# A nanobody interface on a bacterial phosphotransferase

A phenylalanine on one helix of the target, a bacterial phosphoenolpyruvate–glycerone phosphotransferase, was touched by all three CDR loops of the starting nanobody. The structures and binding outcomes described here were all computed, and no affinity measurement supports them.

Target sequence: MFKKENSYSKIKKIMKSIVKELEEKRDYLNRLDGEIGDGDHGRTITNAFKKAQEVLLESESGREDEARLSCENADLGTLLKGIGRTIAFSTGAAAGPLYGTAFIEAGKATEGKEELQLEDWAKLTEAAEAGIIKRGRGKVGEKTMLDTLHPMVEALKEMLAQNKPLKEALRRAKEAAREGMESTREMVSKRGRSSRLGERTKGHIDPGAASTYYIIEAIIGTCLQIW

Starting nanobody: EVQLVESGGGLVQPGGSLRLSCTASGMISNLYIMGWYRQAPGNQRELAATIQSDGSTKYADSVKGRFTISRDKNTVYLQMNSLKPEDTAVYYCHLSQLINLVYVESYWGQGTQVTVSS

Predicted complex (target, then binder):
């Protein structure tokens, strides 16, 4: 008998994959940040997502007031908002608050959903992008995480307009995100701490754009395996 | 079940300094944001300064360079230098803490008056 995987189980797999990817890329992300910043982006972001994973797993145990505090039966939207809040509480440094906002907005856009269709993916990623723009006041082309995220949002919208199958659309979205990340190599930083370095930021991929790509890669890769 | 005990307000001349403190009693999580909001007569409550469990700080533009937030255990301090009449307000300590993935607690202090008057 086939059994559908619940949102909590899916989110556990996604978080495990994100943490694994960020751990593997931690030193690289630190080196990218060291070219234009403090050299701790990889450590900071990896630790934030590891903390979110820890809180997620502790919520499975249900040892405190299970009727009010357990998230084993929470829907996808509630779980994504919780992950976003936990990331935001874990660090105010680097892009942490922006990642927190992105997950919170994605969670709002997926309230009540059991499964995500292509339309849902387009909406949730667009909501995440809008939240980051509002909180960070950045624009595409200014050498930030938006340069990874925006091409993915546009690819999902294009694939939706063409009625493409979900898995094909997710593969195209992942490739668009990668291209966006790589395009930051030729940009001059206009936002964040690195903006004071000006032309010296060219020649290096933005650390926030890179970490955004690795998170997207882990999410999509996991979803292609289990959906 | 967390209570916030504030102290340090008072009357000071422009250019003076005050130091506010706020101690959280009870159990606090290792994931929290704590700090100060202020409310002037006729205005809405607004952020002044916060400090997170990881040590990161955030300041309103109107207080940057003059106020410094710091932490020692369950107590946060707001050092307020170069005070201006516009800083006159009731200052409220605030704690927001993550209990689990789906639940956040929020607590407010009783407020302490700061008056900057020549």
């Amino acid at each position: 008998m086939f059994k559908k995987e619940n949102s909590y189980s899916k989110i556990k797999k996604i978080m495990k994959s994100i943490v694994k990817e960020l751990e593997e890329k931690r030193d690289y992300l630190n080196r990218l940040d060291g070219e234009i910043g403090d050299g701790d982006h990889g450590r900071t972001i990896t630790n934030a997502f590891k903390k979110a994973q820890e809180v997620l797993l502790e919520s499975e145990s249900g040892r405190e007031d299970e009727a009010r505090l357990s998230c084993e039966n929470a829907d996808l939207g509630t779980l994504l908002k919780g992950i976003g809040r936990t990331i935001a509480f874990s660090t105010g440094a680097a892009a942490g608050p922006l990642y927190g906002t992105a997950f919170i907005e994605a969670g709002k856009a997926t309230e009540g959903k059991e499964e995500l269709q292509l339309e849902d993916w387009a909406k949730l990623t667009e909501a995440a992008e809008a939240g980051i723009i509002k909180r960070g006041r950045g624009k595409v082309g200014e050498k930030t995480m938006l340069d990874t995220l925006h091409p993915m949002v546009e690819a999902l919208k294009e694939m939706l307009a063409q009625n493409k199958p979900l898995k094909e659309a997710l593969r195209r979205a992942k490739e668009a995100a990668r291209e966006g990340m790589e395009s930051t190599r030729e940009m001059v930083s206009k936002r964040g701490r690195s903006s004071r370095l000006g032309e010296r930021t060219k020649g290096h991929i933005d650390p926030g754009a890179a970490s955004t790509y690795y998170i997207i890669e882990a999410i999509i890769g996991t979803c292609l395996q289990i959906w | 079940e967390v209570q916030l005990v504030e102290s340090g307000g008072g009357l000071v001349q422009p250019g003076g300094s005050l130091r506010l403190s706020c101690t959280a009693s009870g159990m606090i999580s290792n994931l929290y944001i704590m700090g100060w909001y202020r409310q002037a007569p006729g205005n809405q409550r607004e952020l002044a300064a916060t400090i997170q469990s990881d040590g990161s700080t955030k300041y309103a533009d109107s207080v940057k360079g003059r106020f410094t937030i710091s932490r020692d255990k369950n107590t946060v301090y707001l050092q307020m230098n170069s005070l201006k009449p516009e800083d006159t307000a009731v200052y409220y300590c605030h704690l927001s803490q993550l209990i689990n993935l789906v639940y956040v607690e929020s607590y407010w202090g009783q407020g302490t008056q700061v008056t900057v008057s020549s």

Residues are numbered sequentially along each chain, without an antibody numbering scheme. The target's Phe89 was surrounded by binder residues Leu31, Ile33, Ser96, Leu98 and Val104. On one side, CDR2 hydrogen-bonded to the target between Ala88 and Gly92. On the other, Leu101 of CDR3 lay in a hydrophobic pocket formed by the target's Val55, Leu56, Cys71, Leu79, Gly82 and Ile83, while its backbone hydrogen-bonded to Ser59 and Arg85.

Each round mutated the best design so far, called the reference.

## CDR3 and the helical face

In round 1, L31Q and V102W brought a large predicted impairment in binding. The binder's Leu31 had rested against Lys51 and Phe89, and its Val102 against Thr78, but the variant could not be placed with confidence. Either a polar amide beside the phenyl ring or the bulk of tryptophan could have been responsible.

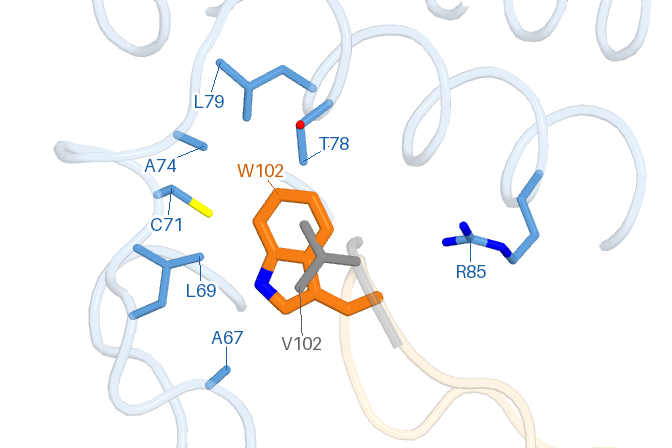
V102W is shown near target Leu69, Cys71 and Thr78, with the old side chain gray, the new one orange and target residues blue. Each close-up shows one of several predicted models, with close polar atoms joined by dashes; the text goes by what most predictions agree on, which may be fewer bonds.

Round 2 combined Q52M, L101Q and Y103W and was predicted to be far worse than the reference, with no reliable pose. Methionine could not reproduce the side-chain hydrogen bonds from binder Gln52 to the backbone of Ala88 and Phe89, and glutamine was a polar substitute for the pocket leucine. The binder's Tyr103 had had no steady contact to lose.

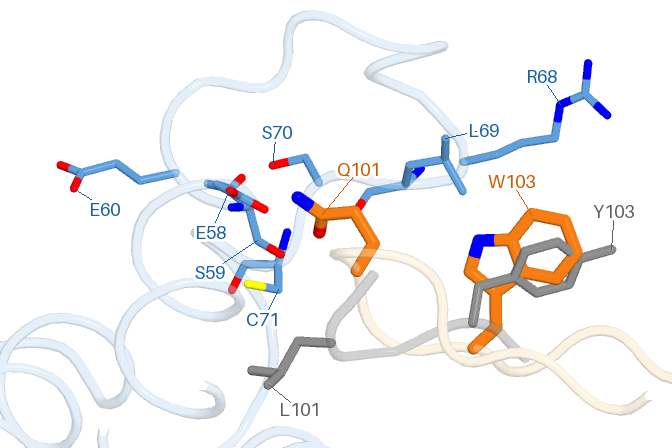
L101Q and Y103W are overlaid on the earlier pose, near target Ser59, Leu69 and Cys71.

Incorporating N100F and L101W in round 3 sharply reduced predicted affinity and left the pose uncertain. The binder's Asn100 had only grazed Val55, Ser59 and Leu69, whereas its Leu101 was surrounded by the target. Two adjacent aromatic side chains may have overcrowded the loop tip.

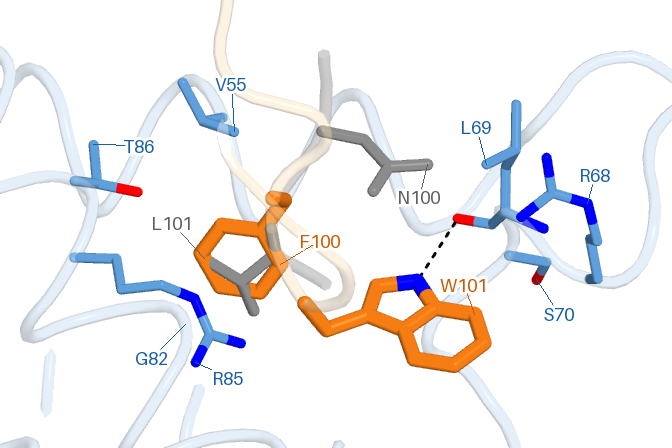
L101W and N100F are shown with target Val55, Leu69, Gly82 and Arg85.

Round 4 paired N100F with V104G, which greatly lowered predicted affinity and again gave no dependable pose. Glycine removed the binder side chain that had met Phe89 and may have loosened CDR3. The effect of N100F remained unresolved, because it was never tried alone.

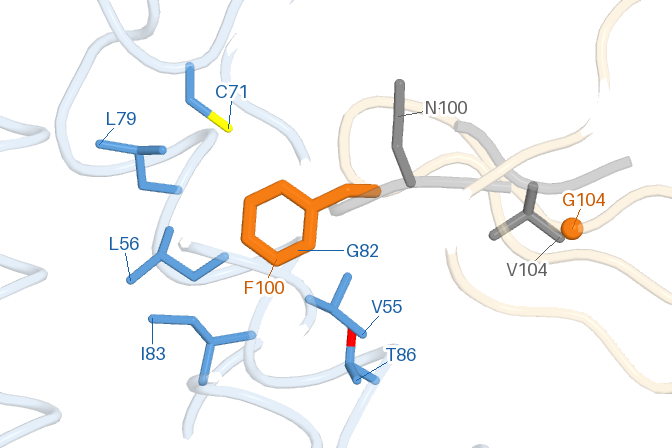
N100F and V104G are shown with target Val55, Leu56 and Thr86.

Against the reference, the L98P, N100D and L101V variant of round 5 was predicted to be much weaker, and its placement was unresolved. The binder's Leu98 had spanned Val55, Thr86 and Phe89. Proline would shorten that reach and constrain the backbone, valine would fill less of the pocket, and aspartate would add a charge beside it.

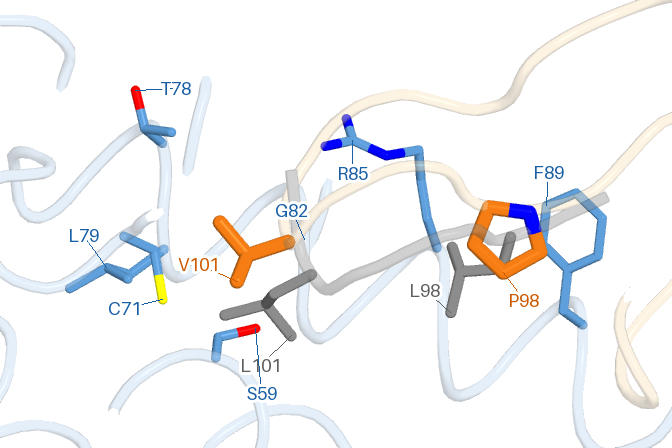
L101V and L98P are overlaid on the earlier pose, near target Leu79, Gly82 and Phe89.

## The edges of the site

Introduced in round 6, D54Q, S56E and L101I plainly compromised predicted affinity. The binder's Asp54 had hydrogen-bonded to Thr91 and the Gly92 backbone, whereas glutamine only brushed Ser90. Binder Glu56 still touched Gly92 but lacked the serine's hydrogen bond. Isoleucine kept most of the pocket contacts, although elsewhere the binder's Gln52 and Val104 lost contacts with Phe89, and its Leu98 with Val55. Short polar side chains appeared better suited to this target loop.

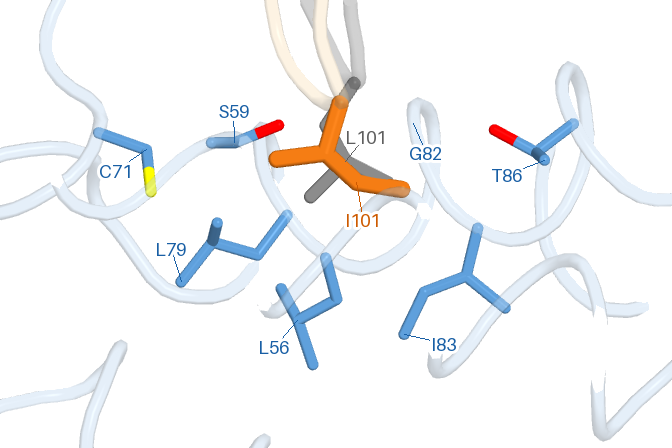
L101I is shown among target Leu56, Cys71, Gly82 and Ile83.

With N30G, L31F and N100R in round 7, the predicted verdict was a severe impairment, without a trustworthy pose. Both binder asparagines had been peripheral, while the replaced leucine had lain against Lys51 and Phe89. A rigid ring may have fitted poorly there, but the three effects could not be separated.

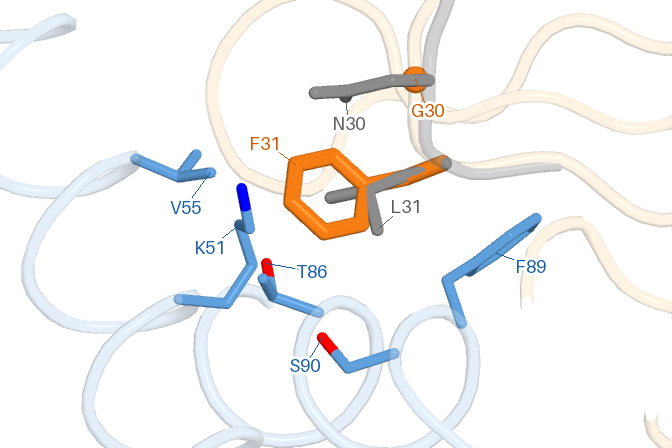
L31F and N30G are overlaid on the earlier pose, near target Lys51 and Phe89.

Round 8 brought S96I, L98Y and I99V, and modelled binding was far worse, with no convincing placement. The binder's Ile99 had made no lasting contact, but its Ser96 and Leu98 both met Phe89. Enlarging both may have left too little room for the target's ring.

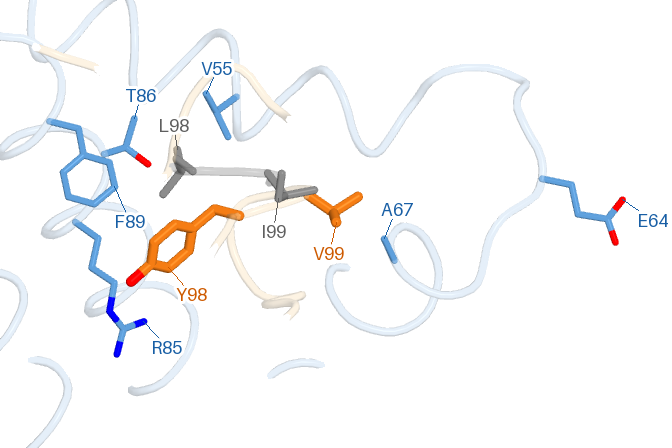
L98Y and I99V are shown with target Val55, Thr86 and Phe89.

Incorporating N30R and V102F in round 9 plainly boosted predicted affinity. Where the binder's Asn30 had scarcely reached Lys51, arginine formed a salt bridge with Glu58, despite lying near the lysine's positive charge. Binder Phe102 extended the valine's contact with Thr78 across Leu69, Ser70, Cys71, Ala74 and Leu79. Charge pairing and wider hydrophobic burial could both have helped, outweighing small packing losses at binder Asp54 and Leu101. Both mutations entered the reference.

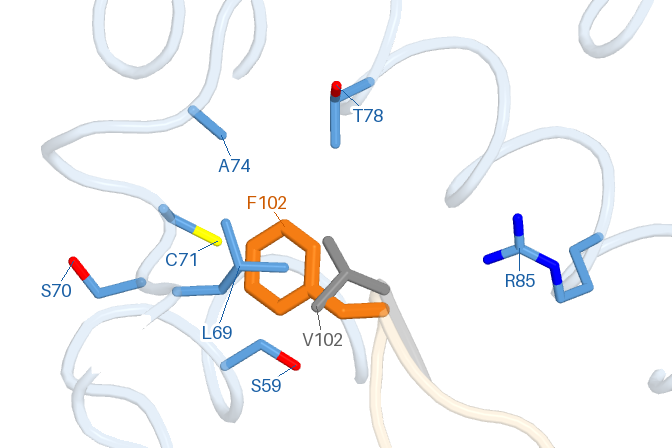
V102F is shown with target Leu69, Ser70, Cys71, Ala74 and Thr78.

In round 10, Q52Y, S56T and K58N together gave a clear rise in predicted affinity. The binder's Tyr52 exchanged the glutamine's hydrogen bonds for packing against Phe89, Thr91 and Gly92, and its Thr56 kept the hydrogen bond to the Gly92 backbone. Binder Asn58 bonded to that backbone too, replacing a lysine that had sat near the like-charged Arg135. Although binder Leu31 lost contact with Phe89, CDR2 seemed a better match in shape and charge. All three mutations were carried forward.

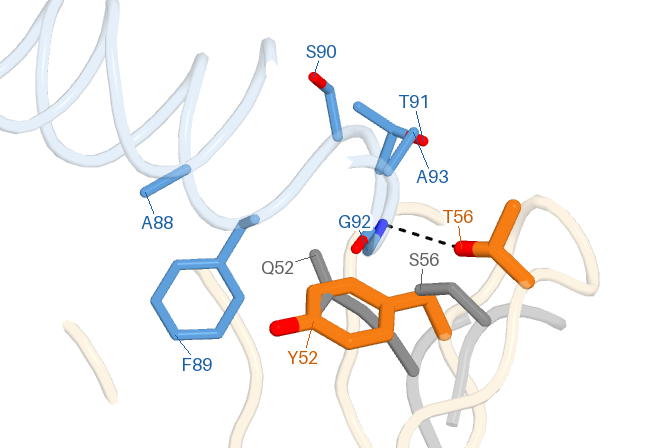
Q52Y and S56T are shown beside the target segment from Ala88 to Ala93.

## The glycine loop and the hydrophobic pocket

Compared with this reference, Y52T, Q97A and N100R in round 11 gave much weaker predicted binding. Threonine barely reached the Phe89 and Gly92 surface that binder Tyr52 had covered, and binder position 97 remained marginal. The new arginine hydrogen-bonded to the backbone of Ser59 and Ser61 and leaned on Glu66. These gains apparently did not offset the missing ring, the lost hydrogen bond from binder Asn58 and the separation of binder Leu98 from Val55.

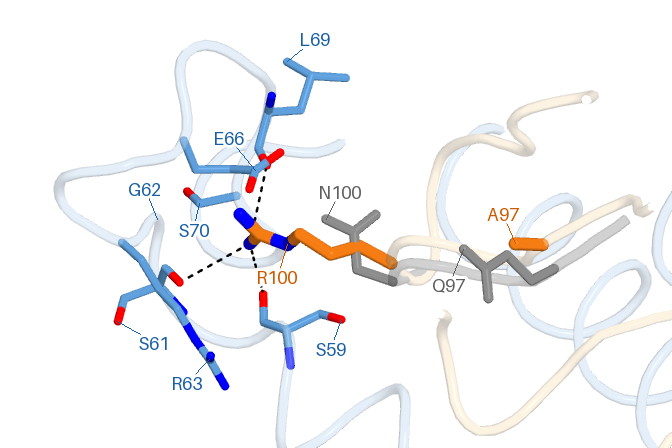
N100R and Q97A are shown with target Ser59, Ser61 and Glu66.

Introduced in round 12, L101I and Y103S left predicted affinity about the same, and the reference was retained. Binder Ile101 traded contact with Val55 for Ser59 while keeping Leu56, Gly82, Ile83 and both backbone hydrogen bonds. Binder position 103 hardly touched the target before or after. This tolerance suggested that the loss in round 6 had arisen mainly in CDR2, although the reference had since changed.

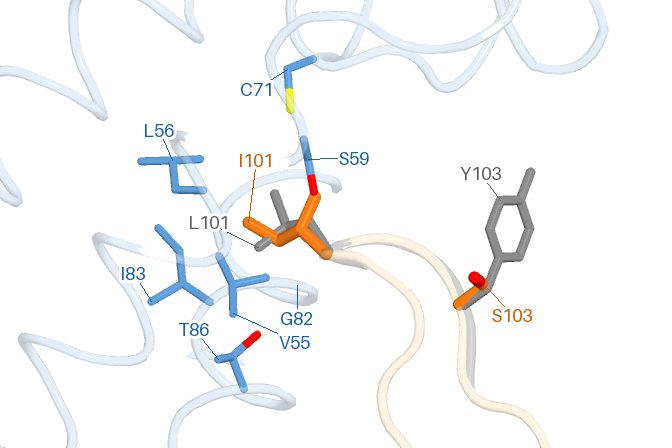
L101I and Y103S are shown with target Leu56, Ser59, Gly82 and Ile83.

For Y32D and L101Y in round 13, the predicted verdict was a plain impairment. Binder position 32 only skimmed Phe89 in either form. Binder Tyr101 reached Cys71 and Leu79 and hydrogen-bonded to the Ala52 backbone, but the loop lost its bond to Ser59 and the contact between its Leu98 and Val55. The ring may have displaced CDR3, or the new charge in CDR1 may have been costly.

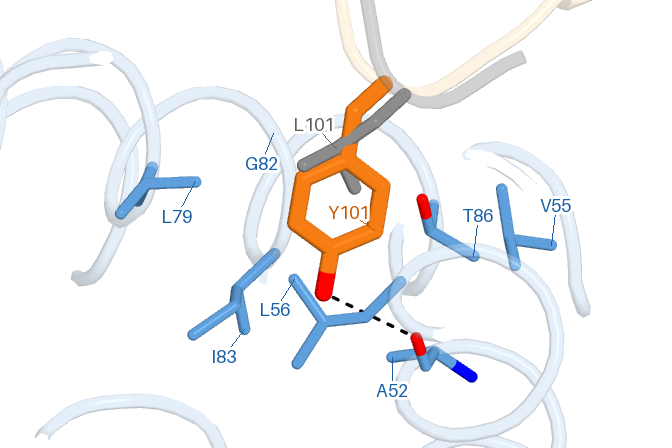
L101Y is shown among target Ala52, Val55, Leu56 and Ile83.

The N58S and L98Q variant of round 14 was predicted to be far worse than the reference. Serine lost the asparagine's hydrogen bond to Gly92. Binder Gln98 hydrogen-bonded to Thr86 but abandoned the leucine's contacts with Val55, Arg85 and Phe89, probably a poor exchange on this largely nonpolar surface.

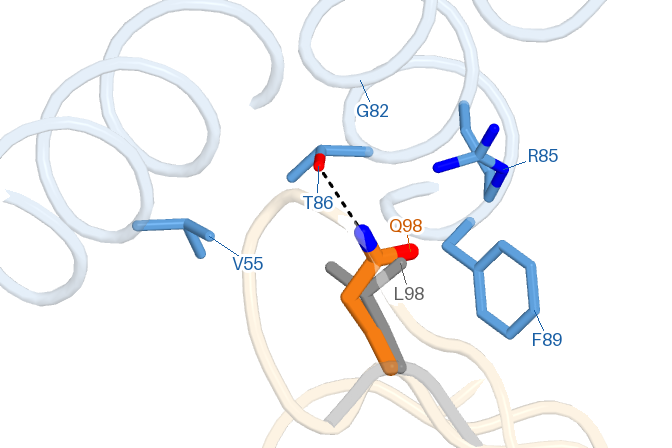
L98Q is shown with target Val55, Arg85, Thr86 and Phe89.

Incorporating D54S and N58S in round 15 plainly reduced predicted affinity. Both serines seemed too short, since the hydrogen bonds to Thr91 and Gly92 disappeared. The binder's Thr56 also lost its bond to Gly92, and its Arg30 a salt bridge made with Glu54 in the reference. With N58S common to both rounds, the steeper fall in round 14 pointed to L98Q as more damaging than D54S.

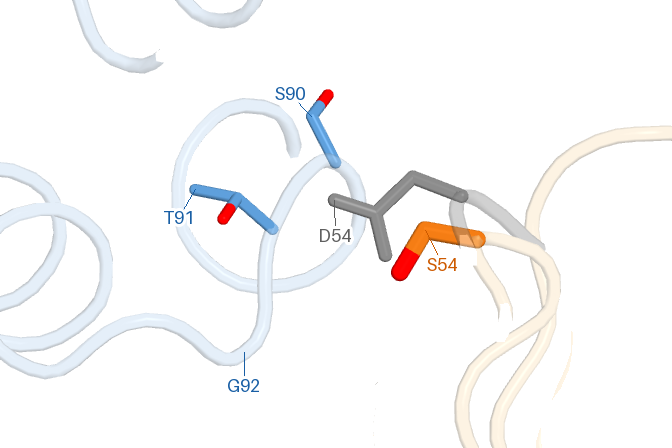
D54S is shown beside target Ser90, Thr91 and Gly92.

In round 16, D54I, S96Q and F102G substantially lowered predicted affinity. Glycine vacated the patch from Leu69 to Thr78 that binder Phe102 had covered. Binder Ile54 touched Thr91 without hydrogen-bonding to it, while binder Gln96 still met Phe89. The binder's Thr56 also lost its hydrogen bond, and its Leu98 slipped from Val55 and Arg85, so both ends of the interface probably suffered.

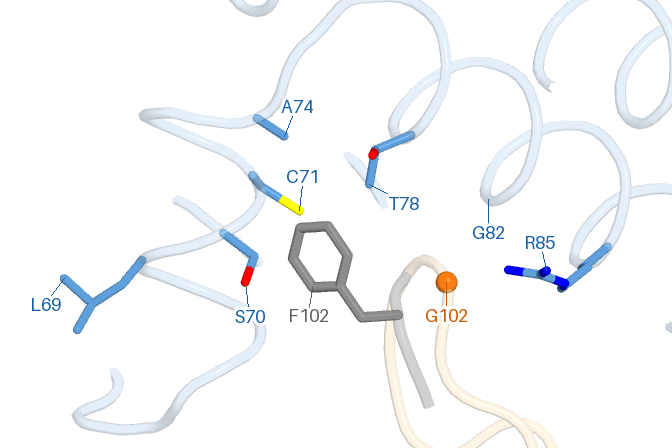
F102G is shown with target Leu69, Cys71, Ala74 and Thr78.

## What the target wants from a binder

The best design was that of round 10, carrying N30R, Q52Y, S56T, K58N and V102F. Its modelled interface was confident, and its predicted binding far exceeded that of the starting nanobody.

Final nanobody: EVQLVESGGGLVQPGGSLRLSCTASGMISRLYIMGWYRQAPGNQRELAATIYSDGTTNYADSVKGRFTISRDKNTVYLQMNSLKPEDTAVYYCHLSQLINLFYVESYWGQGTQVTVSS

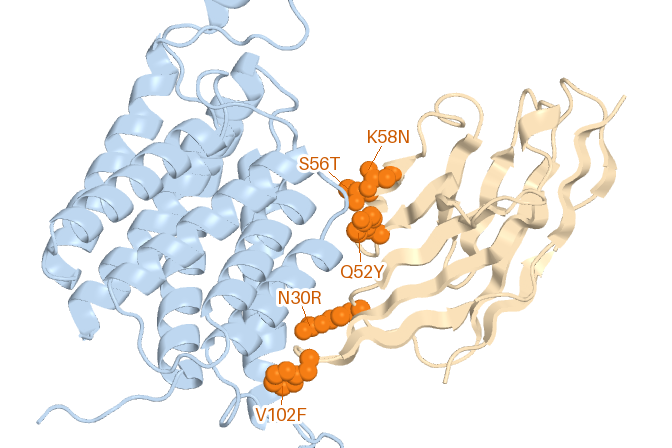
The whole final complex is shown with the target pale blue, the binder pale orange and the side chains that differ from the start as orange spheres.

The predictions favored a hydrophobic CDR3. This meant leucine at binder position 98 across Val55, Thr86 and Phe89, leucine or isoleucine at 101 in the pocket by Leu56 and Ile83, and phenylalanine at 102 against Leu69, Cys71 and Thr78. The target's Phe89 was best enclosed by binder Tyr52 together with the original Ile33, Ser96 and Val104.

At the edges, the predictions favored compact hydrogen-bonding residues, namely binder Asp54, Thr56 and Asn58 facing Thr91 and Gly92. They also favored binder Arg30 opposite Glu54 and Glu58, with Leu31 retained against Lys51.

The choices to avoid, by these predictions, were polar or aromatic replacements at binder positions 98 and 101, glycine at 102 or 104, and any change that broke the CDR2 hydrogen bonds to Thr91 and Gly92. Because every mutation was tried in combination, these preferences remained inferences.